Minibinder substitutions against ribosomal silencing factor RsfS

Target, RsfS from Gammaproteobacteria: MNIEKSIDTILKVLEDNKALDVIVFEVSKLTSISDYMIIASGRSSRQVNSISEKVTEAAKENGLVLLGTEGKKEGDWVLVDLGDIIVHIMHPDTREYYQLEKLWSSVTIEAEQAEKAEQGQ

Starting binder: MSREEYVKKLKKKLKELEKAVEKVKADEEYLENVEKFINESKKLIRALENGEDYDDFNFFGDDDGYPPGGIPAKFMLKLLQMLIDLVEFLLKNQ

A model of the two together, with the target as the first chain:
Amino acid sequence: MNIEKSIDTILKVLEDNKALDVIVFEVSKLTSISDYMIIASGRSSRQVNSISEKVTEAAKENGLVLLGTEGKKEGDWVLVDLGDIIVHIMHPDTREYYQLEKLWSSVTIEAEQAEKAEQGQ
Amino acid sequence: MSREEYVKKLKKKLKELEKAVEKVKADEEYLENVEKFINESKKLIRALENGEDYDDFNFFGDDDGYPPGGIPAKFMLKLLQMLIDLVEFLLKNQ
Repeated sequence: MNIEKSIDTILKVLEDNKALDVIVFEVSKLTSISDYMIIASGRSSRQVNSISEKVTEAAKENGLVLLGTEGKKEGDWVLVDLGDIIVHIMHPDTREYYQLEKLWSSVTIEAEQAEKAEQGQ
Repeated sequence: MSREEYVKKLKKKLKELEKAVEKVKADEEYLENVEKFINESKKLIRALENGEDYDDFNFFGDDDGYPPGGIPAKFMLKLLQMLIDLVEFLLKNQ
């Protein structure tokens, strides 16, 4: 399965399970650790865990690489490592505390501006 | 990987991140957010070195035994490396 179809599969699972505030970052130009980062929230620790289980099930059913998961016991921050895609499913309080997406969004904007400057103008 | 090797790698990545953060020009909110990850990695290092509540911790299996509200412990090296890469990107463009 190519990366675009893999992203679409994960996004569909998140939508079907009513995940909140879903954001996708392409990070391949910023880090060698992964190509994409998906960040989403559940309304409660129980929903965070339920969503993470659905993502894991979908990954297995579609032959995606599944390297591991962490955080399911607490349900505050569950990380699902699919190799080329890392999925973060977070309780809203934890997400607001760490503001993980702001770290990436700021750098992504800088990457786009730097790329335009190199191309001229 | 042994627990001691993991701690050694965490310390190396943490030192690298701290050096990069000292050089970067970014707004205070950005730096505060990076500091939260630095602090969490220090807490993990201390816990691993002291062998306290983490003695039953299986770092290389599907074990979920890390403190509530904290950063995923088994992925901390990857998180630190991603943060290093982000800060280094900002330095490159300053």

All structures and changes in binding described here come from computer prediction, and none was measured at the bench.

1. P68K is predicted to be tolerated, with no real gain or loss. The binder's loop residue Pro68 only grazes target Asp76, while the longer lysine lies against target Glu74. Lysine suits such acidic surroundings, but no salt bridge appears, and the starting design remains the baseline.

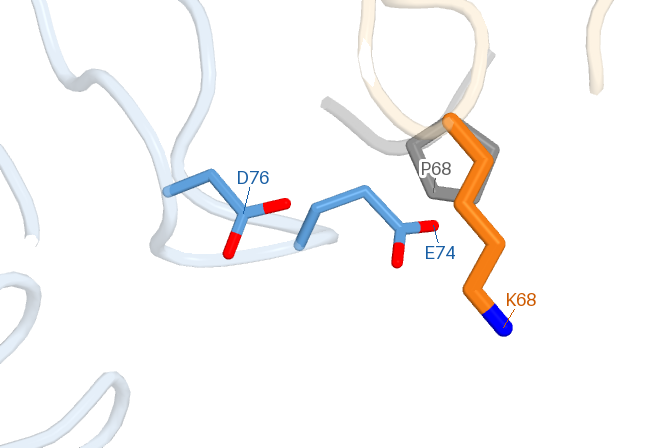
P68K beside target Glu74 and Asp76, with the old side chain in gray, the new one in orange and target residues in blue. Each close-up shows one of several predicted models, with close polar atoms joined by dashes; a bond that most other predictions lack is treated as absent in the text.

2. The mutant with F37H, K78R and L86V underperforms in silico and is dropped. In binder helix 2, the more polar His37 hydrogen bonds to the backbone of target Tyr98 but gives up phenylalanine's contact with target Leu100. In helix 3, Arg78 adds a salt bridge to target Glu70 but leaves target Ile33, and the shorter Val86 no longer reaches target Leu30. The new polar bonds may not repay the lost hydrophobic packing.

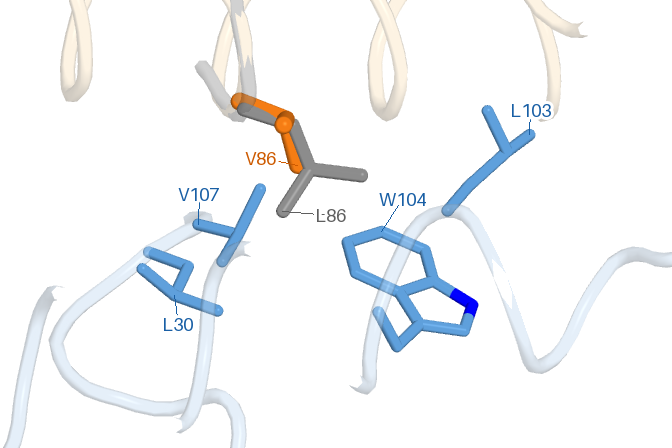
L86V with target Leu30, Leu103, Trp104 and Val107.

3. I71M leaves predicted binding about the same and is not adopted. Methionine rests on target Trp77 and Tyr98 just as isoleucine does, so these aromatic rings seem to accept either greasy side chain from the binder loop.

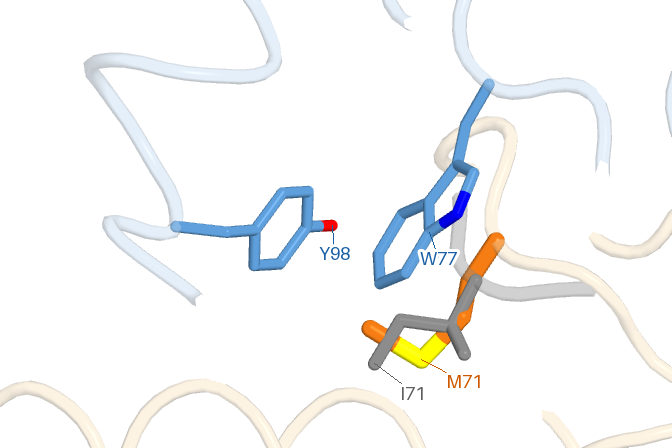
I71M with target Trp77 and Tyr98.

4. D64E makes no appreciable difference in silico, so the baseline stands. The substitution lengthens an acidic loop side chain, and neither version holds a lasting contact with RsfS.

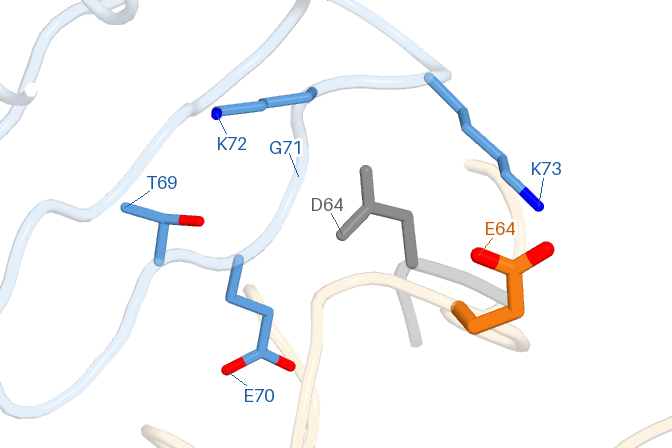
D64E and the target stretch from Thr69 to Lys73.

5. D64K is also predicted to be tolerated, and is not kept. Lysine finds no stable partner either, and the indifference to charge reversal suggests that binder position 64 contributes little to the interface.

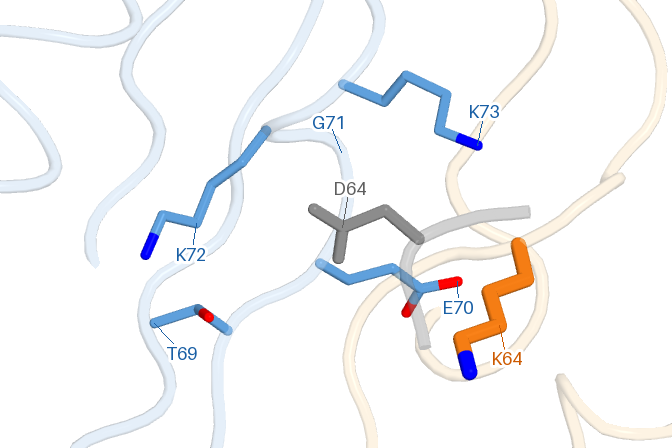
D64K and the target stretch from Thr69 to Lys73.

6. Combining D85N, L86M and F89L in helix 3 gives weaker predicted binding, and the mutant is discarded. Asn85 trades aspartate's hydrogen bond with target Thr31 for one to the backbone of target Leu30. Met86 loses target Trp104 and Val107, while the smaller Leu89 loses target Val107 and Ala111 and hardly reaches Leu30. This end of the helix appears to lose its grip on a hydrophobic patch.

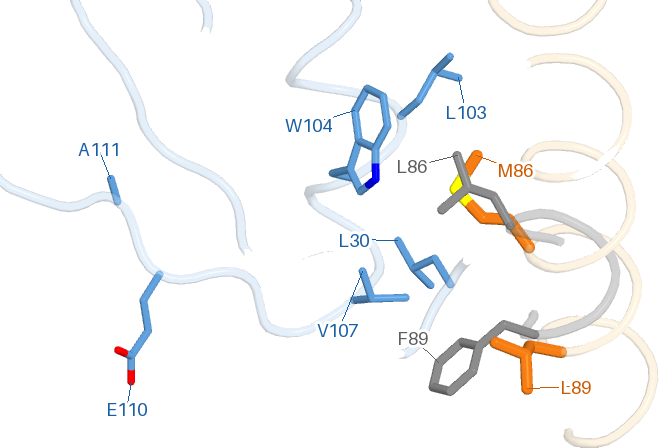
L86M and F89L with target Leu30, Trp104, Val107 and Ala111.

7. N33D comes out level with the baseline in silico and is left behind. In helix 2, aspartate sits against target Gln99 and Leu103, which asparagine only brushes, but its charge gains no salt bridge. Elsewhere, binder Met82 loses contact with target Thr31 and Met37.

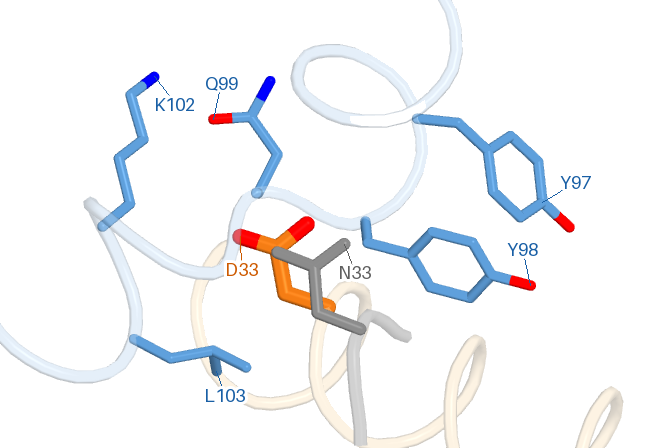
N33D with target Gln99, Lys102 and Leu103.

8. Together, N33I, F60S and G61V are predicted to be advantageous, making this mutant the new baseline. Binder Ile33 packs against target Gln99, Lys102 and Leu103, and a nonpolar side chain plausibly suits the leucine and the carbon stems of the other two. Loop positions 60 and 61 make no persistent contact before or after, though nearby binder Tyr66 now meets target Glu74. Ile33 is the most visible explanation, but it is not tested alone.

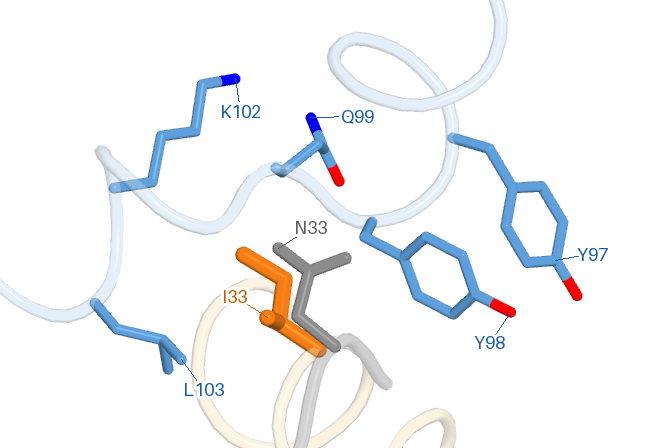
N33I with target Gln99, Lys102 and Leu103.

9. With Y66K, predicted binding is essentially unchanged, and tyrosine stays. Lysine keeps the loop's contact with target Glu74 and adds target Gly71, without forming a salt bridge. An aromatic ring seems unnecessary here.

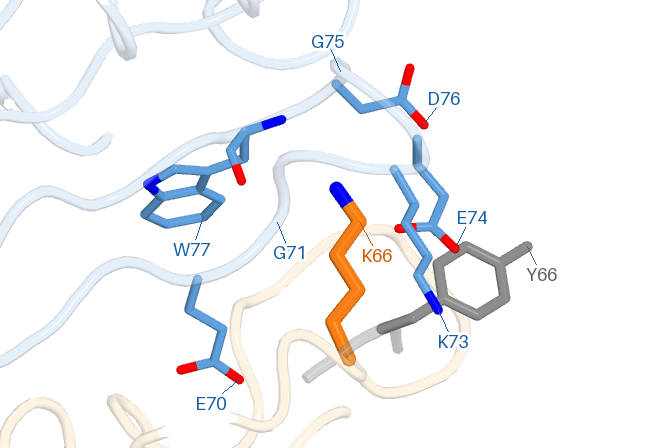
Y66K with target Gly71 and Glu74.

10. The mutant carrying A26R, E40L and D63V outperforms the baseline in silico and replaces it. Where the loop alanine has no partner, the long, positive Arg26 forms a salt bridge with target Glu110 and a hydrogen bond with target Ser106. Leu40 keeps glutamate's contact with target Tyr98, now offering the ring an uncharged neighbor, and Val63 makes a new contact with target Tyr97. Binder Tyr30 also gains a hydrogen bond to the backbone of target Leu103, while a few contacts elsewhere lapse. The credit cannot be divided among the three.

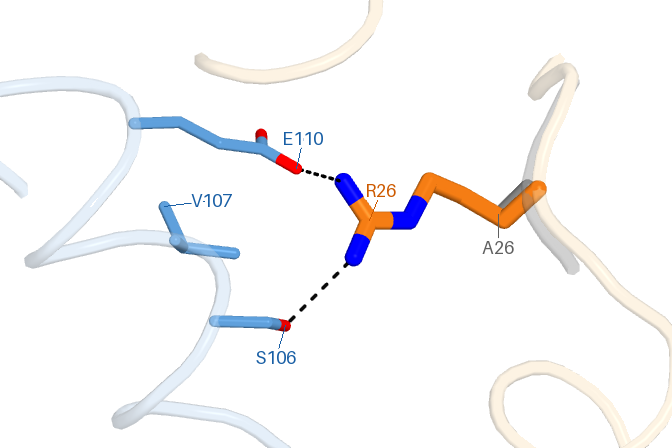
A26R with target Ser106, Val107 and Glu110.

11. K74P, K78Y and L79F together are predicted to be severely damaging and are rejected. Proline has no backbone NH to donate, and position 74 loses its hydrogen bond to target Glu70. Tyr78 gives up lysine's salt bridge with target Asp81 and most of its contact with target Ile33. Phe79 does gain packing on target Leu100, but binder Arg26 and Tyr30 lose their hydrogen bonds, suggesting a disturbance well beyond helix 3.

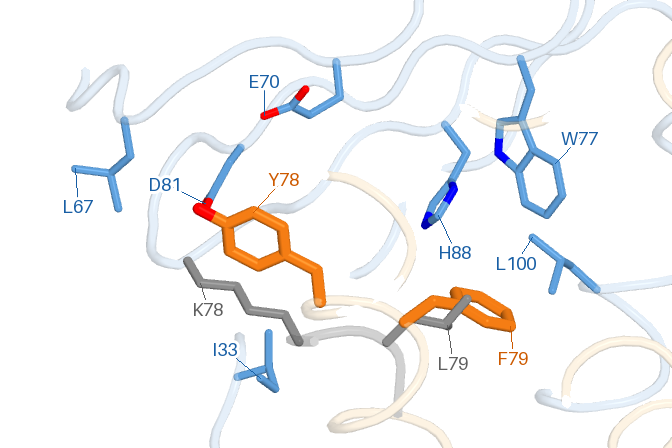
K78Y and L79F with target Ile33, Asp81 and Leu100.

12. Predicted binding is weaker with I71H, K74R and K78R, so the baseline holds. His71 leaves target Trp77 and Tyr98 and makes a backbone hydrogen bond to target Glu70, a residue that Arg74 abandons. Arg78 retains the salt bridge to target Asp81 but again loses target Ile33. The binder shifts on the target and its Pro72 comes off Trp77, so preserving the positive charges does not preserve the fit in this combination.

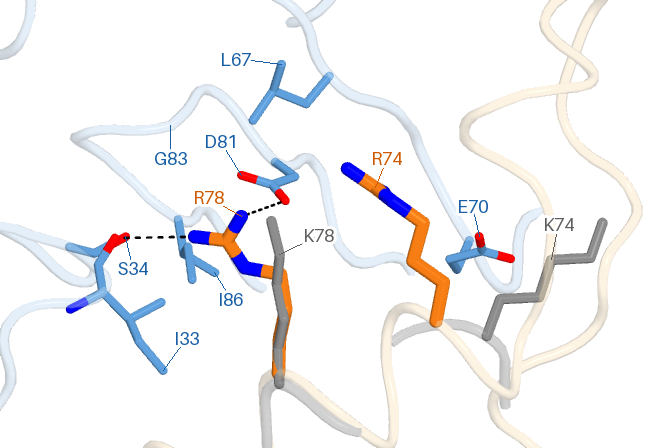
K78R and K74R with target Ile33, Leu67, Glu70 and Asp81.

13. Y30F, F37Y and Y66H are predicted to be tolerated as a set, with no gain to carry forward. Phe30 stays on target Leu103 but loses the hydrogen bond and the contact with target Val107. Tyr37 keeps target Trp77, Tyr98 and Leu100, exchanging Leu103 for a hydrogen bond to the Tyr98 backbone. His66 settles against target Tyr97 and Tyr98. All three positions remain aromatic, and gains may offset losses.

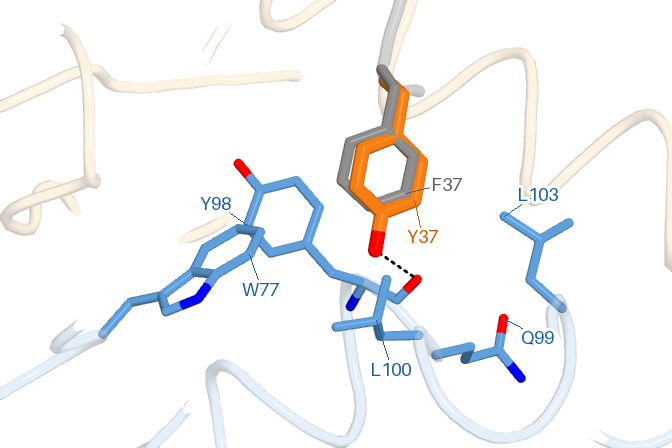
F37Y with target Trp77, Tyr98, Leu100 and Leu103.

14. The V34I, F37T and L86M mutant underperforms by a wide margin in silico and is set aside. Ile34 packs more fully on target Leu103, and Met86 keeps leucine's partners. The small Thr37, however, scarcely reaches the hydrophobic site formed by target Trp77, Tyr98, Leu100 and Leu103, and binder Arg26 and Tyr30 lose their hydrogen bonds. Removing the ring at 37 is the likeliest cause, though it is not isolated.

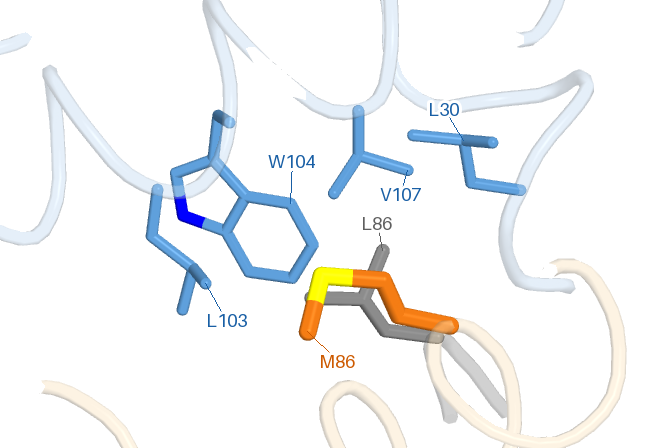
L86M with target Leu103, Trp104 and Val107.

15. A73W, Q81N and D85N in helix 3 are jointly predicted to be damaging and are not retained. Trp73 keeps the backbone hydrogen bond to target Glu70, and Asn81 still touches target Ile33. Asn85 holds target Thr31 but loses aspartate's hydrogen bond to the backbone of target Ser32, and binder Asp56 loses its salt bridge to target Lys73. These modest changes only partly explain the result.

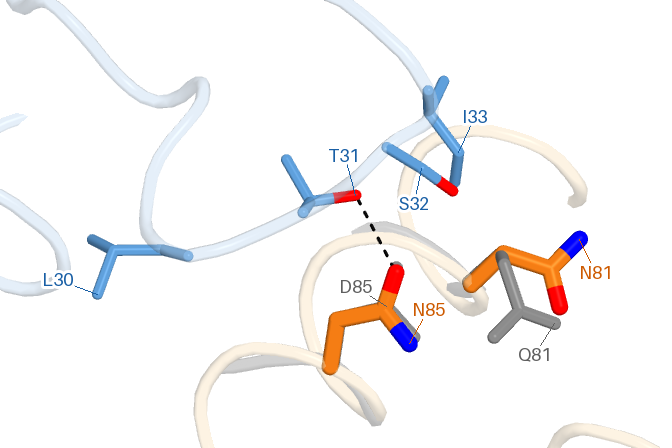
D85N and Q81N with target Thr31, Ser32 and Ile33.

16. D62E is neutral in silico, leaving the baseline as it is. The loop aspartate only skims target Tyr97, and glutamate has no consistent contact, so little seems to be at stake.

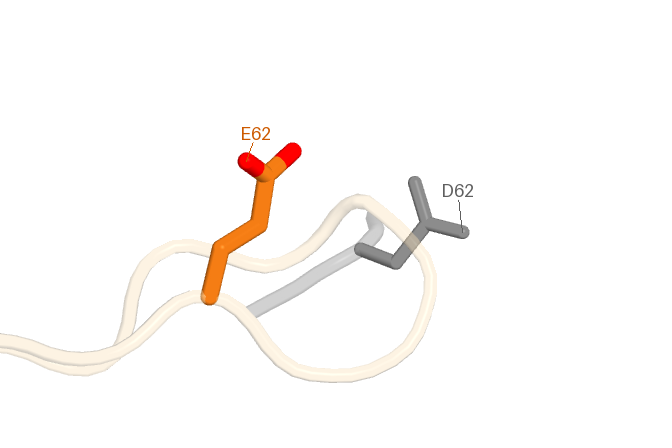
D62E, with the old binder laid onto the new pose and no target residue near enough to draw.

17. I71P gives stronger predicted binding and becomes the baseline. Proline keeps target Trp77 but lets go of Tyr98. Binder Pro68 now packs on target Thr94, binder Asn58 on target Glu74, and binder Val34 on target Leu103, while the backbone hydrogen bonds from binder Ala73 and Lys74 to target Glu70 disappear. Since methionine here changes little, the benefit probably comes from proline restricting the loop to a favorable shape.

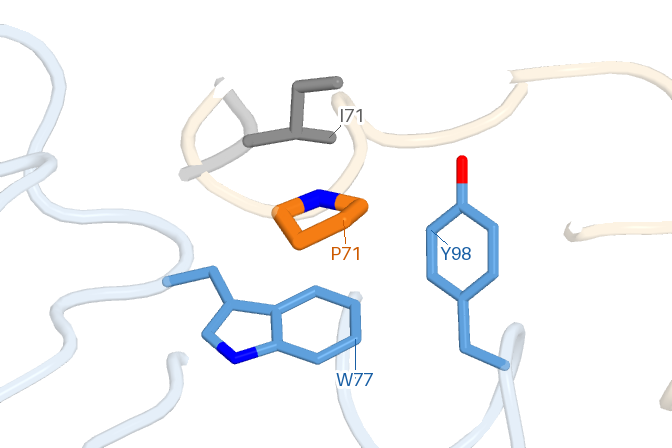
I71P with target Trp77 and Tyr98.

18. Y30F on its own is predicted to be tolerated, and the baseline keeps tyrosine. As before, phenylalanine holds target Leu103 while losing the hydrogen bond to its backbone and the contact with target Val107. The hydroxyl therefore looks dispensable.

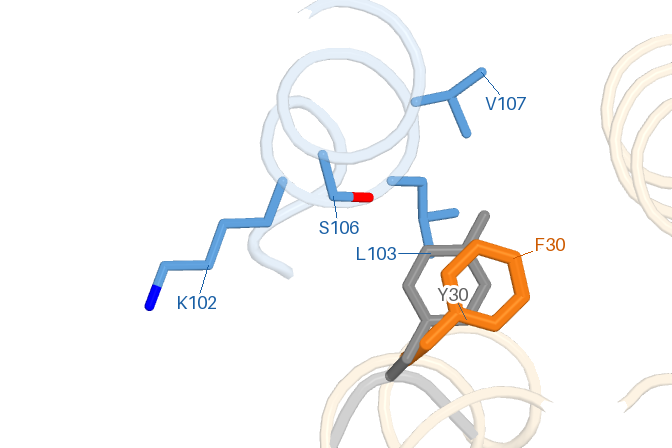
Y30F with target Leu103 and Val107.

19. The mutant with L31I, P68G and P71V underperforms in silico and is dropped. Binder position 31 has no regular target contact either way. Gly68 loses proline's packing on target Thr94 and Tyr97 and its backbone hydrogen bond to target Tyr98. Val71 regains Tyr98, and backbone hydrogen bonds to target Glu70 return, but binder Lys74 loses its salt bridge there. Removing both prolines plausibly loosens the loop.

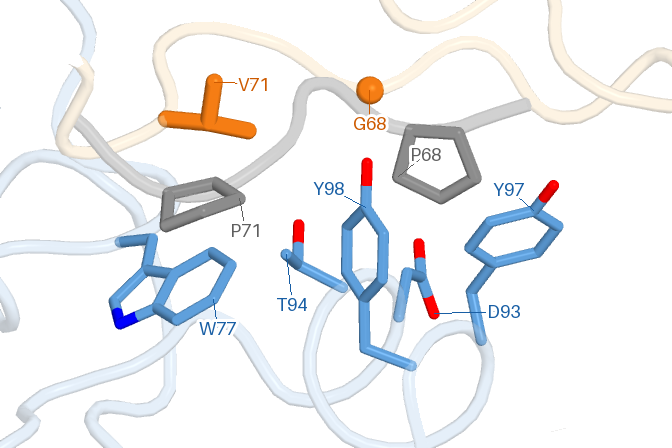
P68G and P71V with target Trp77, Thr94, Tyr97 and Tyr98.

The best design is mutant 17, which carries A26R, N33I, E40L, F60S, G61V, D63V and I71P and far outperforms the starting binder in silico.

Final binder: MSREEYVKKLKKKLKELEKAVEKVKRDEEYLEIVEKFINLSKKLIRALENGEDYDDFNFSVDVDGYPPGGPPAKFMLKLLQMLIDLVEFLLKNQ

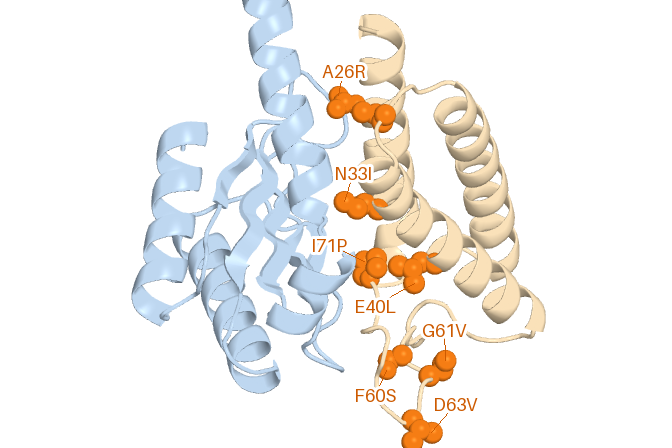
The final complex, with the target in pale blue, the binder in pale orange and side chains that differ from the start as orange spheres.

The predictions favor a binder that covers the hydrophobic face of RsfS with two helices. On helix 2, that means a large aromatic at 37 against target Trp77, Tyr98, Leu100 and Leu103, supported by a ring at 30 and nonpolar side chains at 33 and 40. On helix 3, Leu86 and Phe89 cover target Leu30, Leu103, Trp104 and Val107, while Phe75 lies on target Leu79, Ile86 and His88.

Around this core, the favored polar pairings are binder Arg26 with target Glu110, binder Lys74 with target Glu70, binder Lys78 with target Asp81, and binder Asp85 with target Thr31 and Ser32. Proline at binder position 71, against target Trp77, is the only substitution predicted to help on its own. Swaps at binder positions 62, 64 and 66 make little difference.

The predictions argue against shrinking the side chains at binder positions 37 and 89, replacing Lys74, Lys78, Asp85 or Leu86, and removing the loop prolines at 68 and 71 together. These cautions all come from combined substitutions, so the cost of each alone remains uncertain.